Client: A phenylalanine in a loop stands out at this site on the PspA-associated domain-containing protein, among leucines, prolines and acidic side chains.

The target sequence is: MIVRIFGDQQYRLDDDRHGPLNELDDAVVTAVERGDQAGYRERFDALLAFVRSNGTPLADDELIGSDVLLPPDDLTFDEAGREFNGEGLVPDPADA

The starting nanobody is: QVQLVESGGGLVQPGGRLRLSCAASGFTSSIYAMQWYRQSPGTERELVAAIFIGTGLTDYGDSVKGRFTISRDNAKTTVYLEMNSLKPEDTATYYCSATTKKGPYWGRGTQVTVSS

Computed backbone of the complex, before any changes:
Amino acid sequence: MIVRIFGDQQYRLDDDRHGPLNELDDAVVTAVERGDQAGYRERFDALLAFVRSNGTPLADDELIGSDVLLPPDDLTFDEAGREFNGEGLVPDPADA
Amino acid sequence: QVQLVESGGGLVQPGGRLRLSCAASGFTSSIYAMQWYRQSPGTERELVAAIFIGTGLTDYGDSVKGRFTISRDNAKTTVYLEMNSLKPEDTATYYCSATTKKGPYWGRGTQVTVSS
């Protein structure tokens, strides 16, 4: 699974990381839906940290299409309301 | 039916400009981001530009930053790529991509050729 963070880089995550990634994505959605600004900040930071710590950065000559696109670290709570509006950004686990 | 339809490619001289369009239709999941990629023969696809549909936040490949602009039309889920100051090294097939909860979708591509 290939994940790009805007203003950062692409990471390769093993497929067994997809479930935990989707759970973090859902947690961000929940905070946004509840109007929980502090919870959003913590959960979005945790989402990006998970990608960076569990992913392997792709080299510049491996720039391929991304399965997941994530906003930059400085995404505000108001902006998050427009991006995480009920479904999140991580695809449902693929079974194909 | 899910479709991504690119248009606006063609032959242009160095220093010229083109505007690419990509229209998305038939999607049942929300599209949260759209992108332009390009590929020359013998190379891997390279990110040109990306935009989040909700916020309009953008990202660009280093080789096109300052020359290309991605924009959106929220009413039709259409994105554009304004390409200015075109160079021979911009010659490639340009692909539109849309990102959804069900994964990425790809268009068929449109050819851009920059030559005298």

Consultant: That is target F6, numbering each chain sequentially rather than by an antibody scheme. Every structure and binding effect here is predicted; none is measured.

Client: In the binder's CDR2, A50 touches target F6, while F52 touches F6, L69, L70, P71 and E83. Is A50R+F52Y expected to keep, gain or lose binding?

Consultant: Likely to lose a great deal, with no reliable bound arrangement emerging. Arginine may fit this hydrophobic patch poorly, though the tyrosine could contribute.

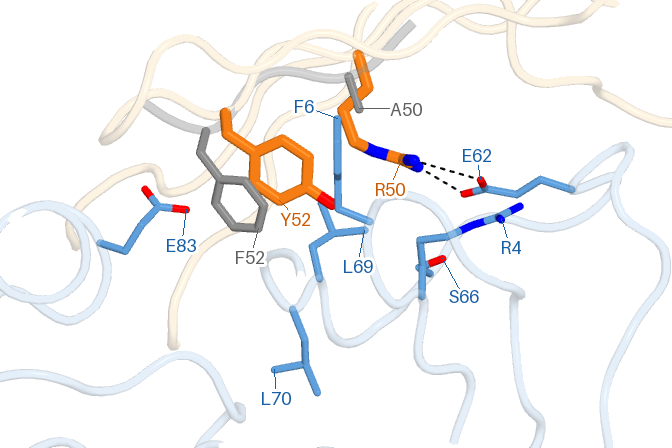
A50R+F52Y near target F6, L69 and E83, with old side chains gray, new ones orange and target residues blue. These views use one predicted model apiece and draw its polar contacts as dashes; the description keeps to bonds found in a majority of the models.

Client: Binder Y32, in CDR1, lies against target L89 and hydrogen-bonds to its backbone. Following Y32H+F52M, how does binding compare?

Consultant: It is predicted to be better, so this becomes the parent for subsequent substitutions. H32 keeps target L89 and hydrogen-bonds to E87; M52 trades L70 for L89. Binder A33 also meets target L69. The new polar contact or methionine's flexibility might be responsible.

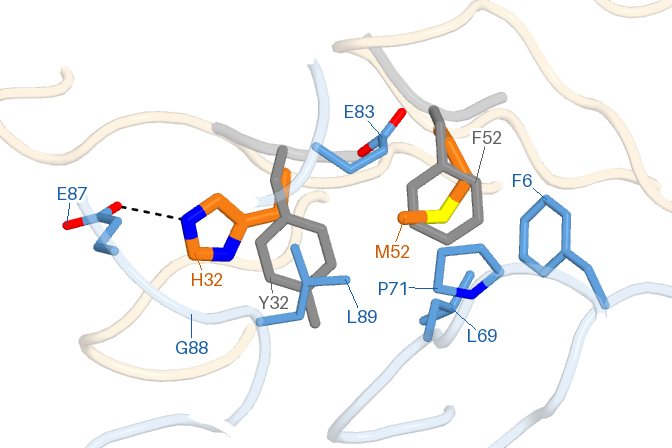
Y32H+F52M beside target F6, P71, E87 and L89.

Client: Binder L57 rests on target P72. Binder D59 pairs with target R4, touches F6 and bonds to G7's backbone. Would binding be better or worse after L57D+D59Y?

Consultant: Far worse, by prediction. D57 leaves target P72 and approaches E79, probably causing repulsion. Y59 touches target F6 and G7 but loses the salt bridge and hydrogen bond.

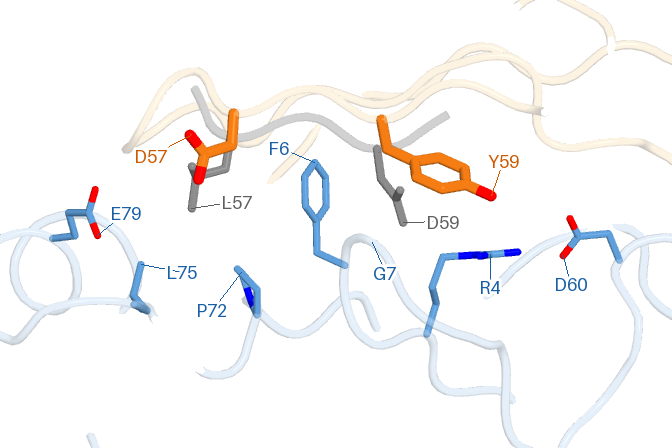
L57D+D59Y near target R4, F6, P72 and E79.

Client: Binder A50 contacts target F6, which T58 only grazes; CDR3's P104 skims target S66 and D67. What is the expected outcome of A50L+T58D+P104G?

Consultant: Likely impaired relative to the parent. L50 adds target L69, D58 remains peripheral and G104 has no lasting contact. Binder Q35 and Y37 lose packing, so leucine's bulk may displace its neighbors.

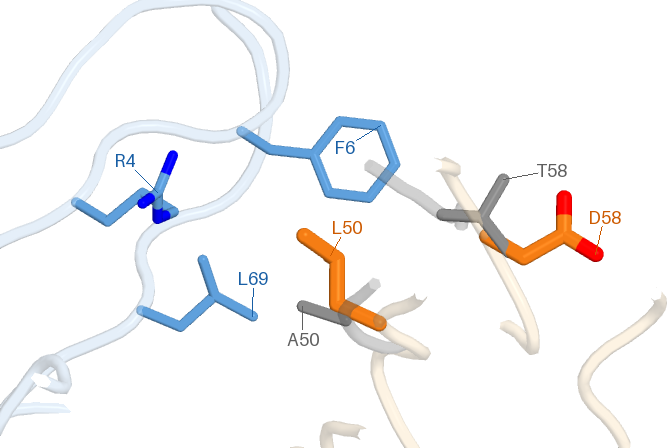
A50L+T58D beside target R4, F6 and L69.

Client: Binder H32 engages target E87 and L89, while G56 hardly reaches target E83. Which direction does affinity move with H32R+G56L?

Consultant: Sharply downward, as modelled. R32 forms a salt bridge with target E87 but abandons L89, and L56 finds no stable partner. Binder G54 loses its backbone bond to target E83, suggesting that replacing the nearby glycine disturbs CDR2.

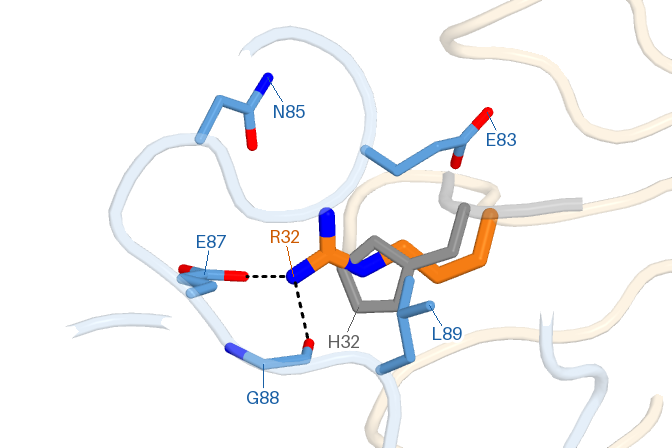
H32R beside target E87, G88 and L89.

Client: Binder A33 sits against target L69, with G56 still at the margin. Tell me plainly whether A33R+G56A helps or harms.

Consultant: It harms predicted binding badly, leaving no trustworthy pose. A long, charged side chain against that leucine is a plausible cause.

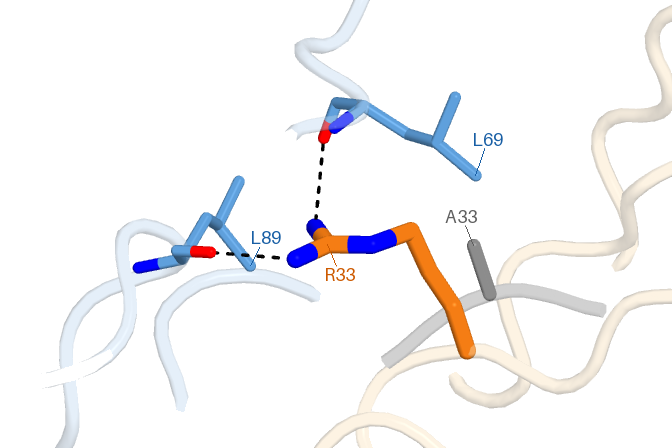
A33R near target L69 and L89.

Client: Binder H32 bonds to target E87. In CDR3, T99 brushes target S66, D67 and L69, while K102 has no regular partner. Should H32Y+T99N+K102R keep, gain or lose binding?

Consultant: Likely keep it, and the parent stays. Y32 bonds to the target backbone at L69 and L89, N99 does so at S66 and D67, and R102 stays free. Contacts lost by binder M52 and K101 may offset those gains.

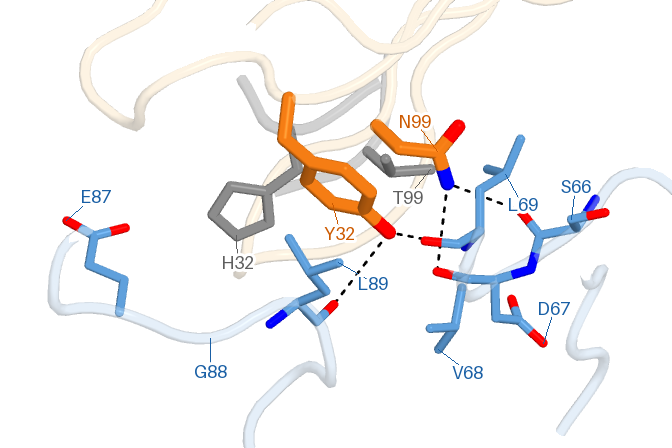
H32Y+T99N beside target S66, D67, L69 and L89.

Client: Binder T55 touches target E79 and holds E83 through side-chain and backbone hydrogen bonds; T99 makes only glancing contact. How does T55W+T99V compare with the parent?

Consultant: It is predicted to bind worse. W55 spreads across target P71, L75, F84 and L89, and V99 meets L69. However, the bonds from binder positions 54 and 55 to target E83 disappear, and extra packing apparently cannot compensate.

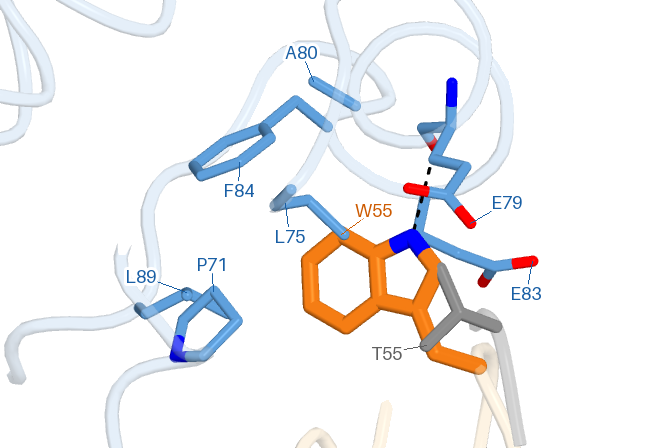
T55W among target P71, L75, E79, E83 and F84.

Client: Binder A33 contacts target L69, and binder L57 target P72. Better or worse after A33V+L57I?

Consultant: Better, by prediction, and both substitutions carry forward. V33 spans target F6 and L69, while I57 retains P72. Modest hydrophobic growth may fill space beside F6, although neither substitution is tested alone.

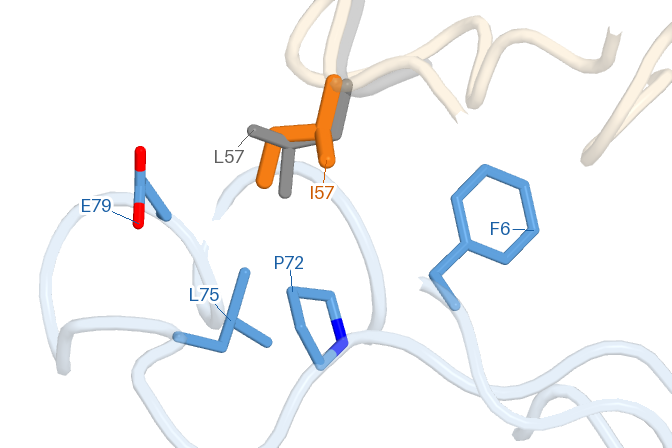
L57I near target F6, P72 and L75.

Client: Binder S30 skims target E87, while G54 and T55 both bond to target E83. What should I expect from S30A+G54K+T55W?

Consultant: Likely severely impaired binding. A30 and K54 make little or no contact. W55 again reaches target P71 and L75, but the E83 hydrogen bonds vanish, strengthening the suspicion that they matter.

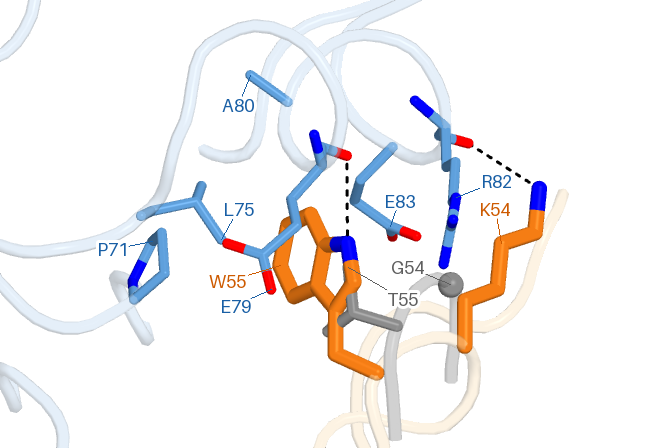
G54K+T55W near target L75, E79, R82 and E83.

Client: Binder K101 pairs with target D25 and bonds to the backbones of V90 and D92; binder S30 just reaches target E87. Where does affinity go with S30N+K101N?

Consultant: Steeply downward in the prediction. Both asparagines bond to target E87, but N101 loses D25 and V90, keeping the D92 backbone link. Lysine's reach is probably missed.

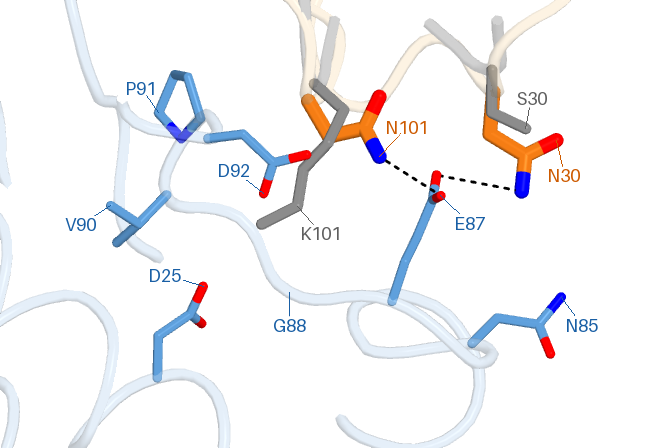
S30N+K101N near target D25, E87, V90 and D92.

Client: Binder D59 engages target R4, F6 and G7, while T58 and K102 graze target F6 and D92, respectively. Does T58V+D59M+K102G help or harm?

Consultant: It is expected to harm greatly. V58 stays marginal and G102 loses touch. M59 lies against target R4 and F6 without aspartate's salt bridge or G7 bond, which seems the likeliest cost.

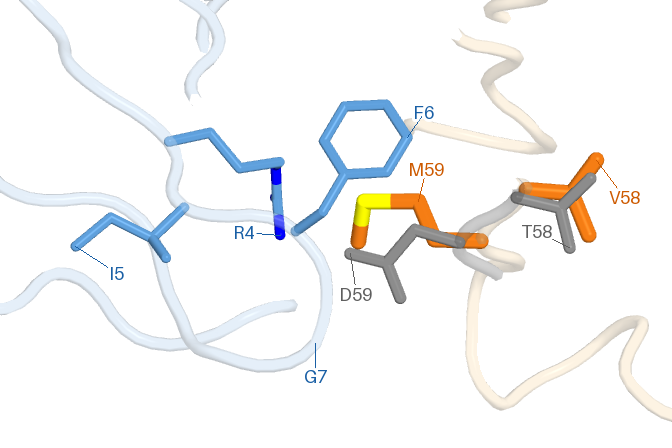
T58V+D59M beside target R4, F6 and G7.

Client: Binder T55 bonds to target E83; I51 and G103 lightly touch target F6 and P91, respectively. Would I51V+T55Y+G103D keep, gain or lose binding?

Consultant: Likely lose it heavily. V51 and D103 offer little contact. Y55 reaches target D78's backbone and keeps its own backbone bond to E83, but threonine's side-chain bond goes, as does binder G54's. Again, a large ring may unsettle this loop.

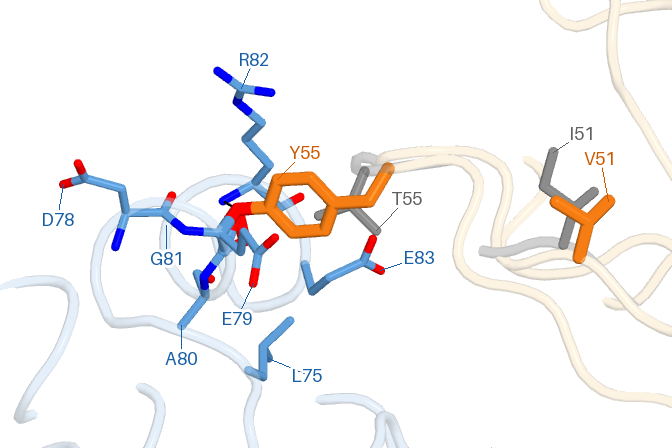
I51V+T55Y with target D78, E79, R82 and E83.

Client: Binder G54 bonds through its backbone to target E83, and T58 brushes target F6. How does G54R+T58V compare?

Consultant: Predicted binding is comparable, so the parent stands. R54 lies along target R82 and E83 and bonds to the backbones of R82 and N85, perhaps repaying the lost E83 bond. V58 changes little.

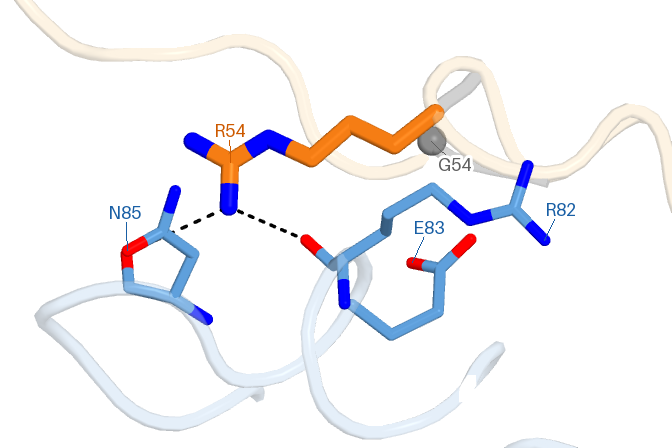
G54R beside target R82, E83 and N85.

Client: With binder A50 against target F6 and G54 bonded to target E83, would A50S+G54Y bind better or worse?

Consultant: Worse, the prediction says. S50 still touches target F6, but Y54 leans on R82 without replacing the lost hydrogen bond. That, or serine's polarity beside the ring, could explain it. Binder D59 also loses its salt bridge to target R4.

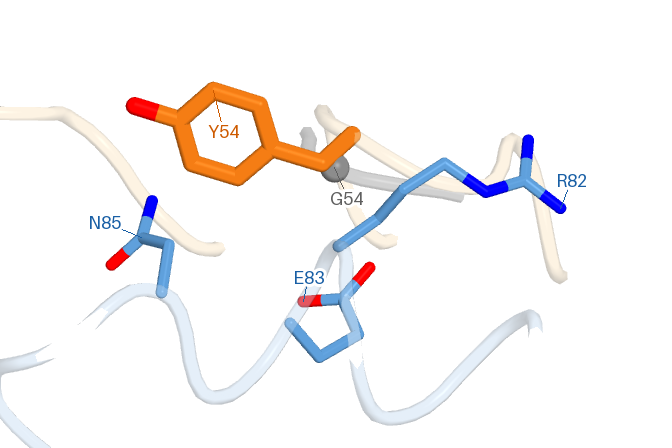
G54Y beside target R82, E83 and N85.

Client: Binder S30 skims target E87, G54 bonds to target E83, and T99 now rests on target L69. What is the expected outcome of S30N+G54R+T99N?

Consultant: Likely improved, making this the parent. N30 bonds to target E87, R54 to target N85's backbone, and N99 to target S66's backbone while retaining L69. These bonds may add up, though each substitution has also appeared in a variant that did not improve.

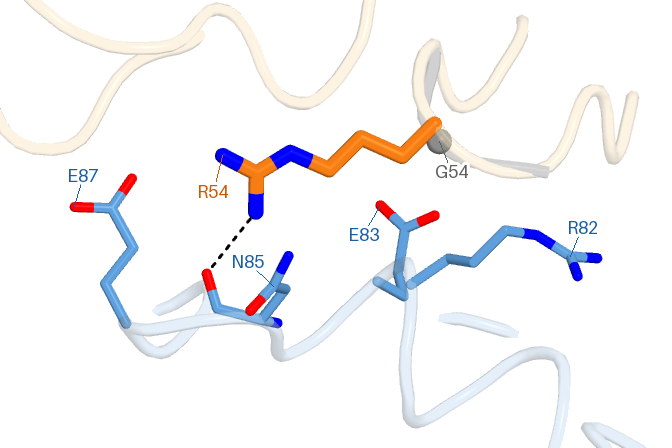
G54R near target R82, E83, N85 and E87.

Client: Binder Q35 touches target L69, I51 grazes target F6, and D59 contacts target F6 and G7. Plainly, does Q35D+I51P+D59L help or harm?

Consultant: It harms predicted binding severely, and no dependable complex emerges. Charge beside target L69, proline distorting the binder's strand, or loss of the G7 bond could each contribute.

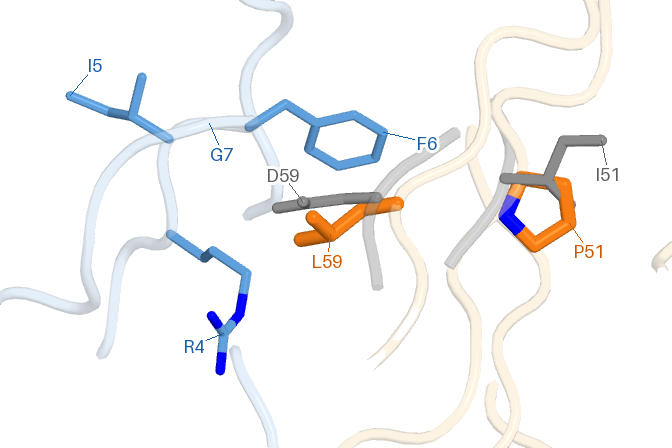
I51P+D59L near target R4, F6 and G7.

Client: Which design is best overall?

Consultant: The one carrying S30N+Y32H+A33V+F52M+G54R+L57I+T99N. It is predicted to bind far better than the start, with a confidently modelled interface.

Its sequence is: QVQLVESGGGLVQPGGRLRLSCAASGFTSNIHVMQWYRQSPGTERELVAAIMIRTGITDYGDSVKGRFTISRDNAKTTVYLEMNSLKPEDTATYYCSANTKKGPYWGRGTQVTVSS

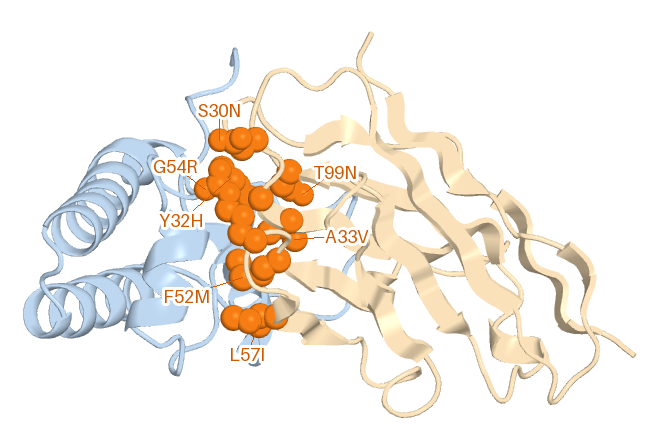
The final complex, with the target pale blue, the binder pale orange and side chains that differ from the start as orange spheres.

Client: What does this target want from a binder?

Consultant: The predictions favor moderately sized hydrophobic side chains over target F6 and L69 through P72, supplied by binder V33, A50, M52 and I57.

Around them, they favor hydrogen bonds: binder T55 to target E83, N30 and H32 to target E87, and binder R54, D59, N99 and K101 to the target's backbone. The best design lacks the original salt bridges of D59 and K101, so their backbone partners may matter more than charge pairing.

They disfavor variants with arginine at binder position 33 or 50, aromatic rings at 55, an acid at 57, or replacements for G56, D59 or K101. Because the substitutions come in groups, each of those preferences remains an inference.